Engineer: The target is an Arm DNA-binding domain-containing protein from Pseudomonadota, possibly just one domain of it: MSLTDTALKALKPKDASYIVSDDRGLYIEVLPSGSIVWRYRYRLDGKREKLTLGKYPALTLKNARLKRDEAAHLVALGQSPAQKKQQEKVAGAEDATVADVQTRGDTWYE

The site is mostly helical, and the starting binder is an antibody Fv: VH: EVQLQQSGAELVKPGASVKLSCTASGFTLTNLYIHWVKQRPEKGLEWIGRINSAIGSTKYDPKFQDKATITADTSSNTAYLQLSSLTSEDTAVYYCAGSFFLTLYYWGQGTTLTVSS VL: DIQMTQSPASLSASVGETVTITCRASGNIRGLVAWYQQKQGKSPQLLVYNANNLYDGVPSRFSGSGSGTQYSLKINSLQPEDFGSYYCQHKDFNSYTFGGGTKLEIK

Modelled complex:
């Protein structure tokens, strides 16, 4: 079941976060704060990983799908988009968030 | 609706420096890598380098590493290309382009730089 | 370093013909290639990403193909607006390399 722009505009926060899937591993998470976050979930080398792509509406449905397609191509090549994102932040040496560090912990929980 | 708007043409003398700008609209710069591409008259495209606008990290083609400096100002949604020690070989059209990871989805209109003594 | 050899450097064709432009990489680039069109006096525009994915809004007469070291852009039923230059590009996280370009001229 694929998302639409109409469905995205109609989303409302609830008391707990919830997800709504698009296609091929792309989904949104709607937080109680009202923040809407695009994520991409995939498997690589037997491990589940997820990558935060950005926030709706700044990252539109069209652009989230383009970003998912490019990330998926890297996964098909055996590369981890989540690890490359993290490696770039470490090389930059500034302001890595605690949230980004904690996201790495999900890759070994199947 | 994503647009990259570049600064106007520049005429400069050899040995000077110049700073070209690329302002994003319809999209927040921190969601893009901004690339710079050189095209001399009747020549092909040459990649100069790129910046991850969110964290300021850069990569350059080795032939431009001592020529070019790429920066970004997230508060003005603008990326910059500074070129130093200008020579006639730097006369070209300079494009900015935007990617999410690798592919250049969005292109500015180009800025013509003329270096003339 | 990956080098991209694009051929032909120039090509003359009539409206309605099918043309093919080729890029050869110096090593296996595993589909990490894009194709761009540049009309005279304009900026480049994306046609194809990841070797064979047609960018939204690009006419279906354009298609990309290839694997390993050999990649192609095909234009079926050439239209007058297809006149211009075409570039392939190898892209990975550490480097970006354009092919030398192909100038497509109407006979």
């Amino acid at each position: 079941m694929s998302l639409t722009d109409t469905a995205l505009k109609a989303l409302k926060p609830k008391d707990a976060s919830y997800i709504v899937s698009d296609d091929r591993g792309l989904y949104i998470e709607v937080l109680p704060s009202g923040s809407i976050v695009w994520r991409y979930r995939y498997r690589l080398d037997g491990k589940r990983e997820k990558l935060t792509l950005g926030k709706y509406p700044a990252l539109t449905l069209k652009n989230a799908r383009l970003k998912r397609d490019e990330a998926a191509h890297l996964v098909a090549l055996g590369q981890s988009p989540a690890q490359k994102k993290q490696q770039e932040k470490v090389a930059g040496a500034e302001d890595a968030t605690v949230a980004d560090v904690q996201t790495r912990g999900d890759t070994w929980y199947e | 609706e994503v647009q990259l708007q570049q600064s106007g043409a520049e005429l400069v003398k050899p040995g000077a420096s110049v700073k070209l700008s690329c302002t994003a609209s319809g999209f927040t710069l921190t969601n893009l890598y901004i690339h710079w591409v050189k095209q001399r008259p009747e020549k092909g495209l040459e990649w100069i380098g790129r910046i991850n606008s969110a964290i300021g990290s850069t990569k350059y083609d080795p032939k431009f590493q001592d020529k070019a400096t790429i920066t970004a100002d997230t508060s003005s949604n603008t990326a910059y290309l500074q070129l130093s020690s200008l020579t006639s070989e730097d006369t070209a059209v300079y494009y900015c382009a935007g990617s999410f990871f690798l592919t250049l989805y969005y292109w500015g209109q180009g800025t013509t730089l003329t270096v003339s003594s | 370093d990956i080098q991209m050899t694009q051929s032909p450097a120039s090509l003359s064709a009539s409206v309605g013909e099918t043309v093919t432009i080729t890029c050869r990489a110096s090593g296996n680039i595993r589909g990490l290639v894009a194709w761009y069109q540049q009309k005279q006096g304009k900026s480049p525009q994306l046609l194809v990403y990841n070797a064979n994915n047609l960018y939204d809004g690009v006419p279906s007469r354009f298609s990309g193909s290839g694997s390993g070291t050999q990649y192609s852009l095909k234009i079926n039923s050439l239209q007058p607006e297809d006149f211009g230059s075409y570039y392939c590009q190898h892209k990975d996280f550490n480097s970006y390399t354009f092919g030398g370009g192909t100038k497509l001229e109407i006979k």

Analyst: Every structure and binding effect here is predicted rather than measured. Numbering runs sequentially along each chain, and residues without a chain label are the target's. Heavy-chain CDR-H3 lies against the helix around L66, K67 and E70, CDR-H1 and CDR-H2 meet E88, and the light chain reaches from K62 to L77.

Engineer: The first trial is heavy-chain S57N in CDR-H2, where serine hydrogen-bonds to E88. What happens?

Analyst: It ranks level with the baseline, our best design so far, which changes only when something outranks it. Asparagine merely brushes E88, A91, G92 and D95, so the serine's bond seems dispensable.

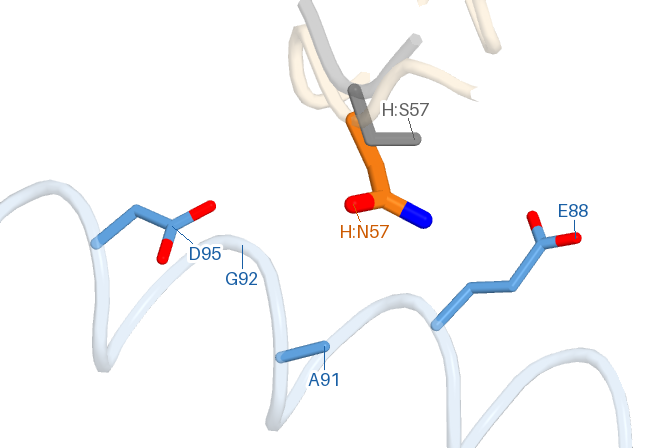
Heavy-chain S57N near E88, A91, G92 and D95, with the old side chain gray, the new orange and target residues blue. Throughout, dashed lines are the polar contacts of just the one model drawn; the text counts only contacts that most of the models share.

Engineer: What about heavy-chain F27H in CDR-H1 with heavy-chain F100I in CDR-H3? Both phenylalanines touch L59, and the latter also meets N63, L66 and K67.

Analyst: Predicted binding is similar. Histidine hydrogen-bonds to N63 and the A58 backbone, while isoleucine keeps the old contacts except L59. New polar bonds may offset lost packing.

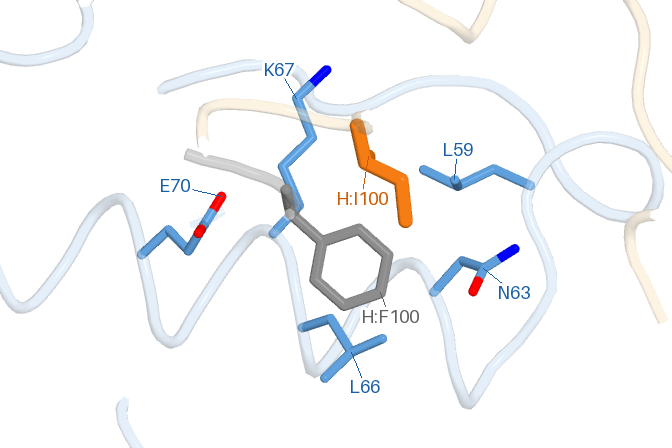
Heavy-chain F100I beside L59, N63, L66 and K67.

Engineer: Heavy-chain L102S changes a CDR-H3 residue whose backbone hydrogen-bonds to E70.

Analyst: The ranking holds. Serine keeps that bond, which needs no particular side chain.

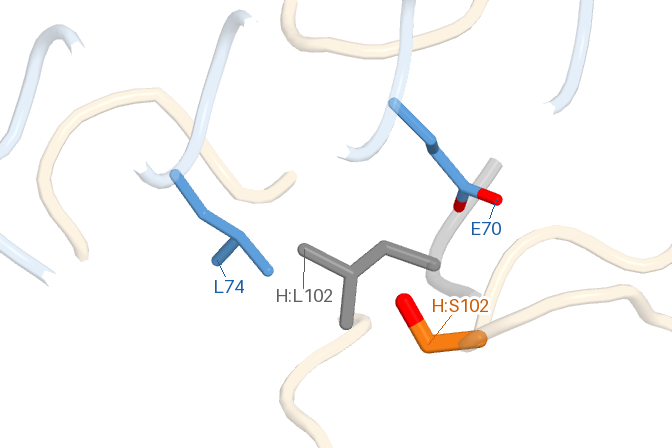
Heavy-chain L102S with E70 and L74.

Engineer: Heavy-chain Y33R in CDR-H1 comes with light-chain F93N in CDR-L3. The tyrosine packs against E88 and hydrogen-bonds to it; the phenylalanine has no consistent contact.

Analyst: Predicted binding is far weaker. No reliable pose emerges, so contacts cannot explain the drop, and neither mutation can be blamed alone.

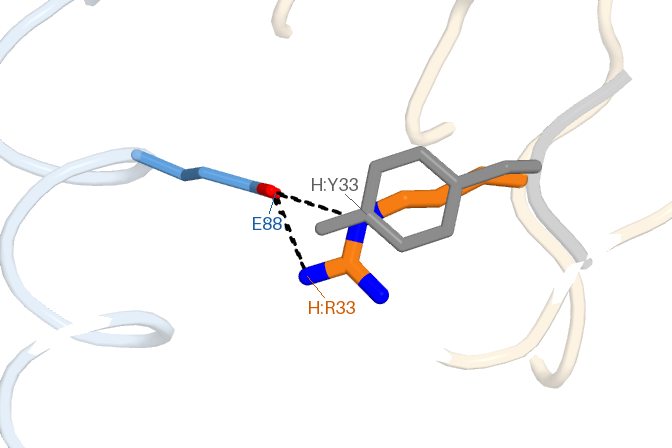
Heavy-chain Y33R with E88.

Engineer: How does heavy-chain S57R fare, again replacing the serine bonded to E88?

Analyst: It ranks about the same. The pose shifts, and arginine rests on A91 and G92, hydrogen-bonds to the A91 backbone and forms a salt bridge with D95. The cost of ordering a long, flexible side chain may cancel those gains.

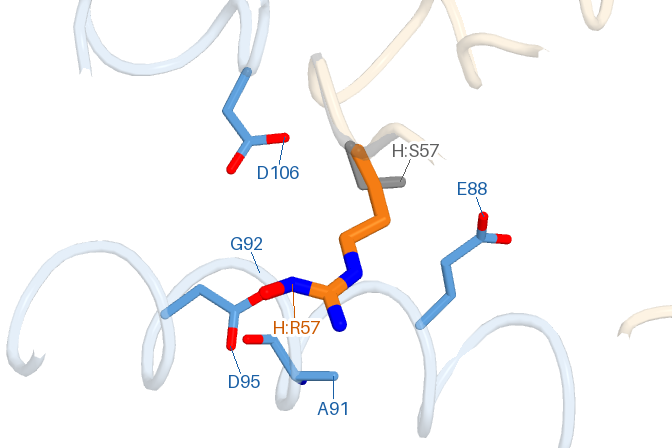
Heavy-chain S57R near E88, A91, G92 and D95, with the old binder laid onto the new pose.

Engineer: Light-chain D56Q in CDR-L2 replaces an aspartate that lies against K62 in a salt bridge.

Analyst: Predicted binding hardly moves. Glutamine still touches K62, suggesting the charge pairing adds little.

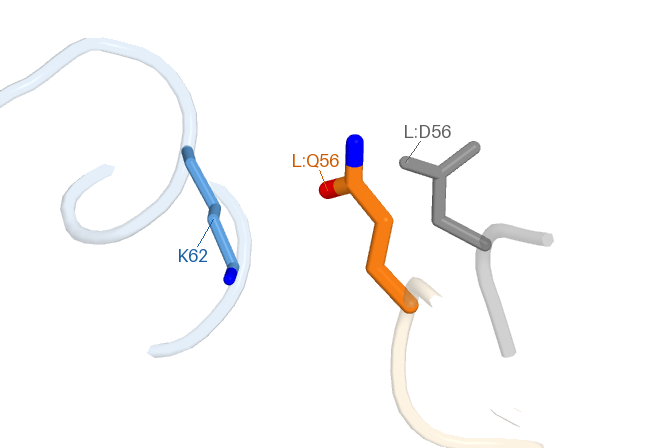
Light-chain D56Q beside K62.

Engineer: And heavy-chain T28I, where the CDR-H1 threonine just grazes A58?

Analyst: The rank is essentially unchanged. Isoleucine settles against A58, apparently too small a gain to matter.

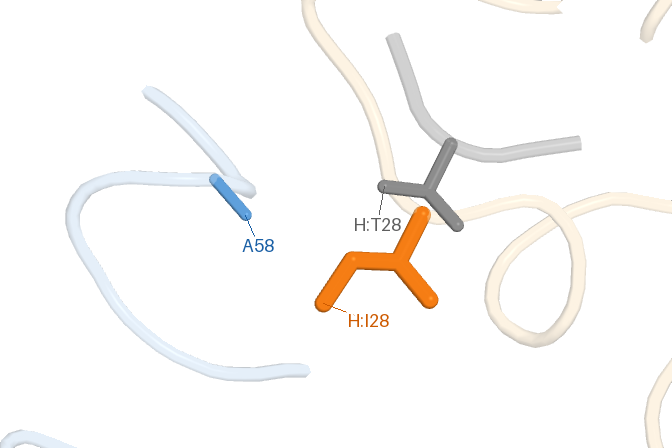
Heavy-chain T28I beside A58.

Engineer: Light-chain F93W changes the CDR-L3 phenylalanine that has no steady partner.

Analyst: This ranks higher and becomes the baseline. Tryptophan hydrogen-bonds to Q79 and packs against K84. Its larger ring and NH donor probably reach what phenylalanine cannot. Elsewhere, heavy-chain F101 gains L74, while light-chain Y49 loses its bond to D69.

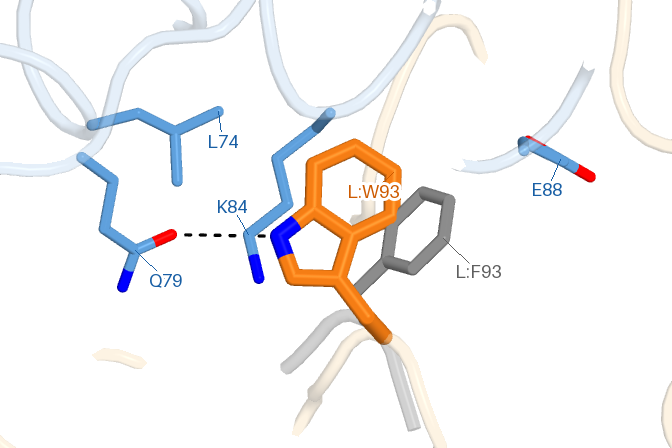
Light-chain F93W among L74, Q79, K84 and E88.

Engineer: Light-chain G31I replaces a CDR-L1 glycine that skims H73.

Analyst: It ties with the baseline. Isoleucine finds no lasting contact, and the loss of light-chain K91's salt bridge to E70 carries no evident penalty.

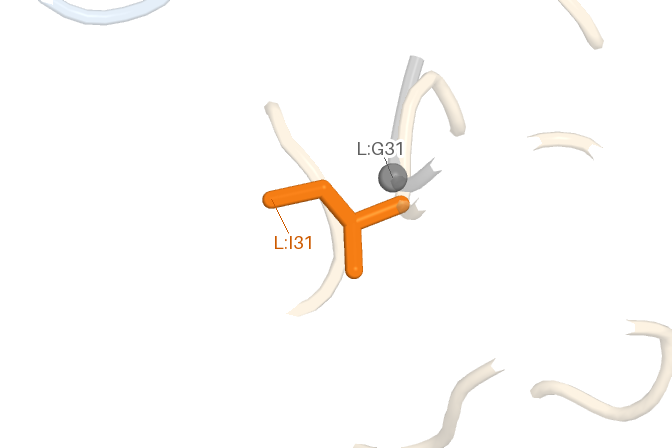
Light-chain G31I, with no target residue close enough to draw.

Engineer: What does heavy-chain F100W do? In this baseline, the phenylalanine contacts N63 and K67.

Analyst: Predicted binding stays comparable. Tryptophan adds L66, but heavy-chain Y105 loses it, so the extra bulk may only redistribute packing.

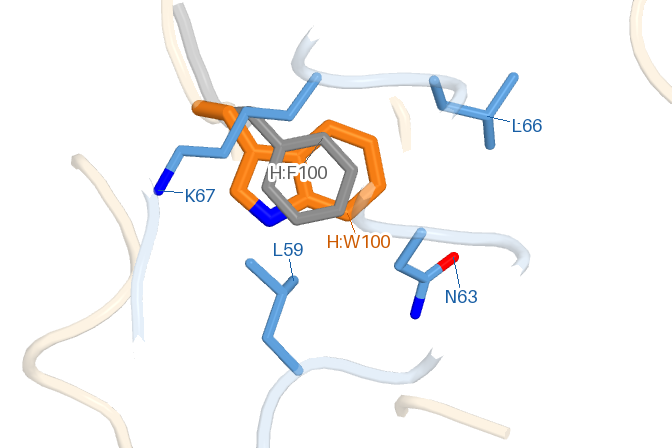
Heavy-chain F100W with L59, N63, L66 and K67.

Engineer: Heavy-chain F100H alters that same phenylalanine, alongside light-chain W93Q at the tryptophan touching Q79 and K84.

Analyst: The pair ranks far lower, with no dependable pose to interpret. Making both positions more polar may remove needed packing, but their effects are not separated.

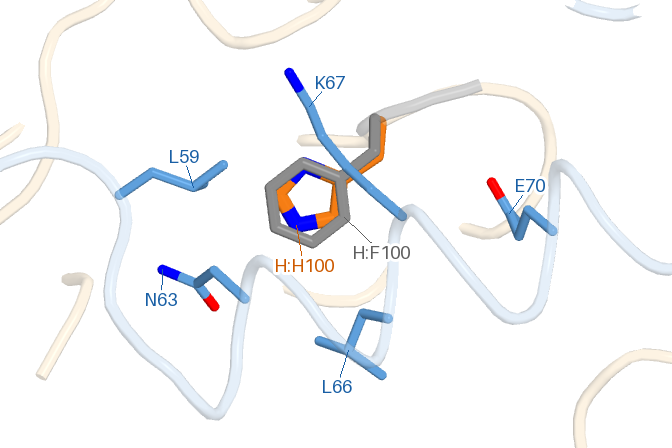
Heavy-chain F100H near L59, N63, L66 and K67.

Engineer: Heavy-chain N31I and F100L come together. The CDR-H1 asparagine only grazes K67, and the phenylalanine lies on N63 and K67.

Analyst: Predicted binding is stronger, and both mutations join the baseline. Isoleucine covers A58 and L59, while leucine fits against N63, L66 and K67. Light-chain Y49 and Y55 gain hydrogen bonds to D69 and K62, respectively. Aliphatic side chains plausibly suit these largely nonpolar surfaces, including lysine's hydrocarbon stem, though neither mutation earns the credit alone.

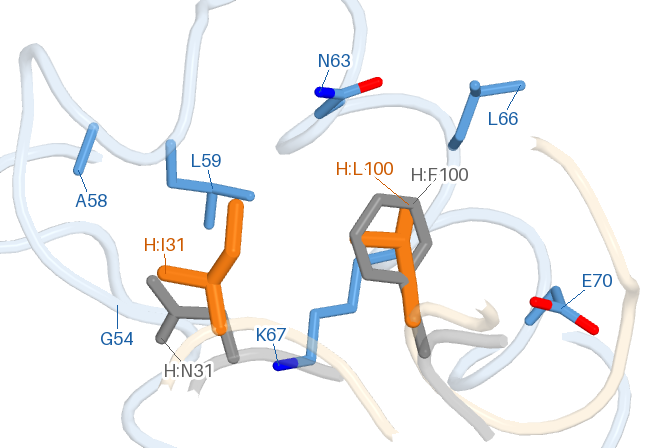
Heavy-chain F100L and N31I with A58, L59, N63, L66 and K67.

Engineer: What about heavy-chain L100Y and F101H in CDR-H3? The leucine touches N63, L66 and K67; the phenylalanine touches L51, K67, E70 and A71.

Analyst: They rank much lower. Tyrosine trades L66 for L59 and hydrogen-bonds to N63, while histidine loses L51. Burying polar groups here may cost more than the new bond repays, although either mutation could be responsible.

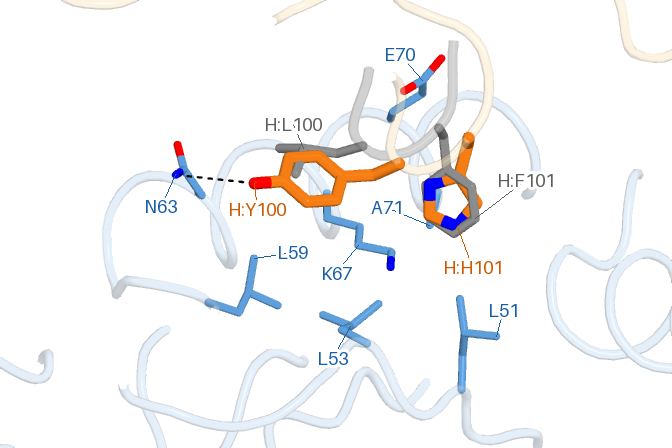
Heavy-chain F101H and L100Y among L51, L59, N63, K67, E70 and A71.

Engineer: Heavy-chain L100F and light-chain W93F restore starting residues. The leucine has the same contacts as before, and the tryptophan now meets L74, K84 and Q79.

Analyst: Predicted binding is much weaker, and the pose shifts. Heavy-chain F100 adds L59, while light-chain F93 keeps L74 and K84 but cannot hydrogen-bond to Q79. That loss may contribute, consistent with tryptophan's earlier benefit on its own.

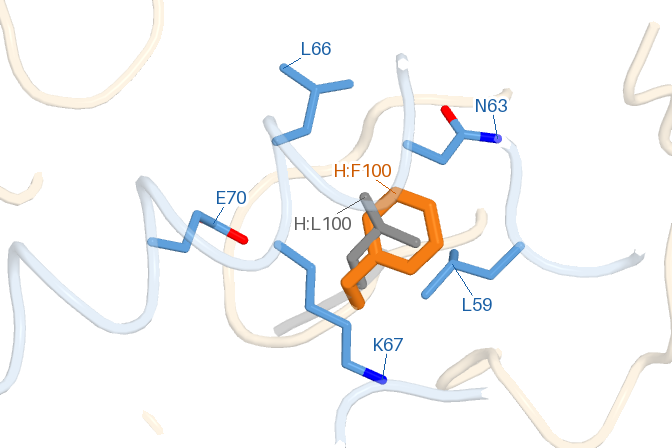
Heavy-chain L100F beside L59, N63, L66 and K67.

Engineer: Another trial combines heavy-chain I31F and N52S. The isoleucine sits on A58 and L59; the CDR-H2 asparagine packs against E88 and hydrogen-bonds to it.

Analyst: It ranks far below the baseline. Phenylalanine touches G54 and A58 but leaves L59, and serine scarcely reaches E88. Either loss could matter, and a new salt bridge from heavy-chain R50 to E88 does not make up the difference.

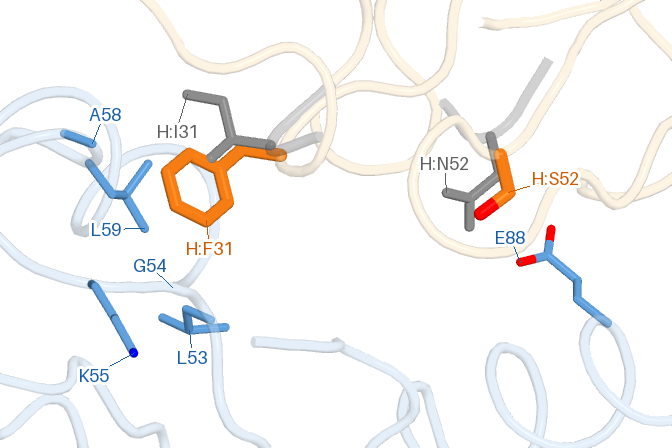
Heavy-chain I31F and N52S with G54, A58, L59 and E88.

Engineer: Heavy-chain R50N replaces that CDR-H2 arginine, which only brushes E88 in the baseline.

Analyst: There is no appreciable change in rank. Asparagine makes no steady contact, so the arginine probably contributes little.

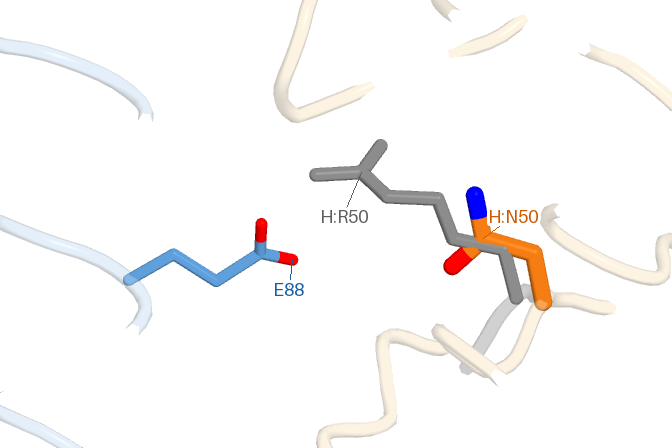
Heavy-chain R50N with E88.

Engineer: And heavy-chain I55Y, where the CDR-H2 isoleucine rests on E88 and K89?

Analyst: Predicted binding is about equal. Tyrosine adds K85. Heavy-chain Y33 and N52 lose their bonds to E88, while heavy-chain R50 and S57 gain a salt bridge and a hydrogen bond to it, apparently an even exchange.

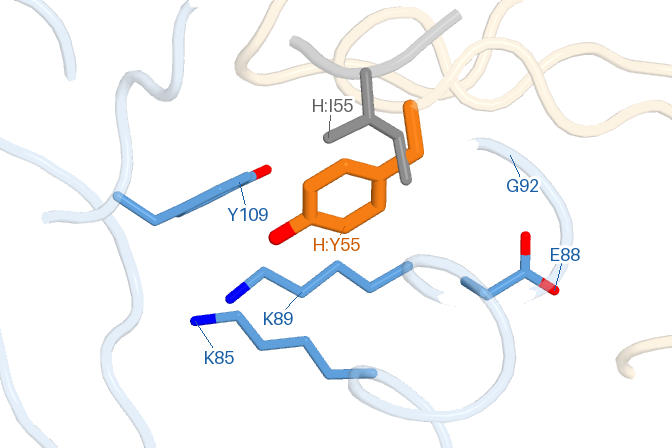
Heavy-chain I55Y near K85, E88 and K89.

Engineer: Heavy-chain F101L changes the ring lying against L51, K67, E70 and A71.

Analyst: It ranks higher and is kept. Leucine retains K67, E70 and A71 but gives up L51. A smaller nonpolar side chain may sit more comfortably against the helix, though the contacts alone do not explain the gain.

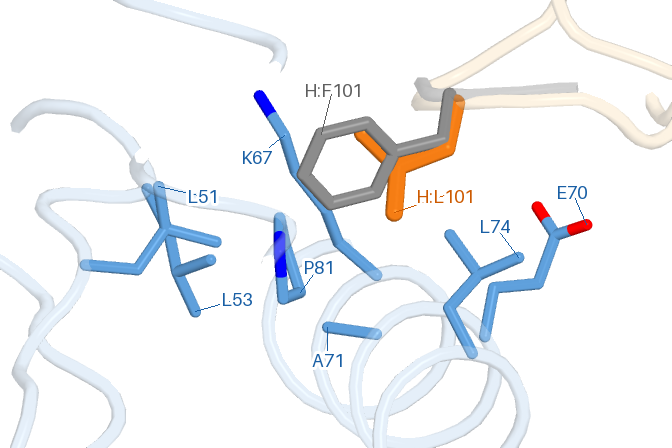
Heavy-chain F101L with L51, K67, E70 and A71.

Engineer: Which design is best overall?

Analyst: The one carrying light-chain F93W and heavy-chain N31I, F100L and F101L. It ranks far higher than the start and has a confidently predicted interface: VH: EVQLQQSGAELVKPGASVKLSCTASGFTLTILYIHWVKQRPEKGLEWIGRINSAIGSTKYDPKFQDKATITADTSSNTAYLQLSSLTSEDTAVYYCAGSLLLTLYYWGQGTTLTVSS VL: DIQMTQSPASLSASVGETVTITCRASGNIRGLVAWYQQKQGKSPQLLVYNANNLYDGVPSRFSGSGSGTQYSLKINSLQPEDFGSYYCQHKDWNSYTFGGGTKLEIK

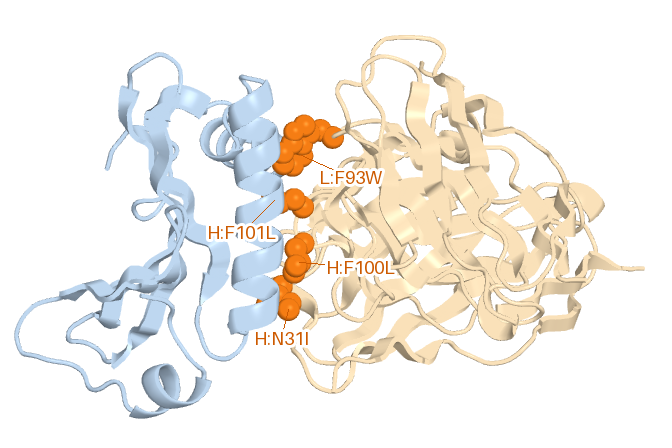
The whole final complex, with the target pale blue, the binder pale orange and side chains that differ from the start as orange spheres.

Engineer: What does this target want from a binder?

Analyst: The predictions favor medium-sized aliphatic side chains: heavy-chain I31 on A58 and L59, and heavy-chain L100 and L101 along the helix from N63 to A71. Of those, only heavy-chain L101 shows its benefit in isolation. They also favor light-chain W93, which pairs broad packing with a hydrogen bond to Q79.

The target's glutamates take polar partners. E70 is held by the backbone of heavy-chain L102, by heavy-chain T103 and Y105, and by light-chain K91. E88 is held by heavy-chain Y33 and N52, though other donors can apparently stand in.

The predictions disfavor polar rings at heavy-chain 100 and 101, replacing light-chain W93, and the combinations containing heavy-chain Y33R, I31F or N52S, although all those large losses come from paired mutations. Extra contacts at heavy-chain 28, 55 and 57 bring no clear predicted gain.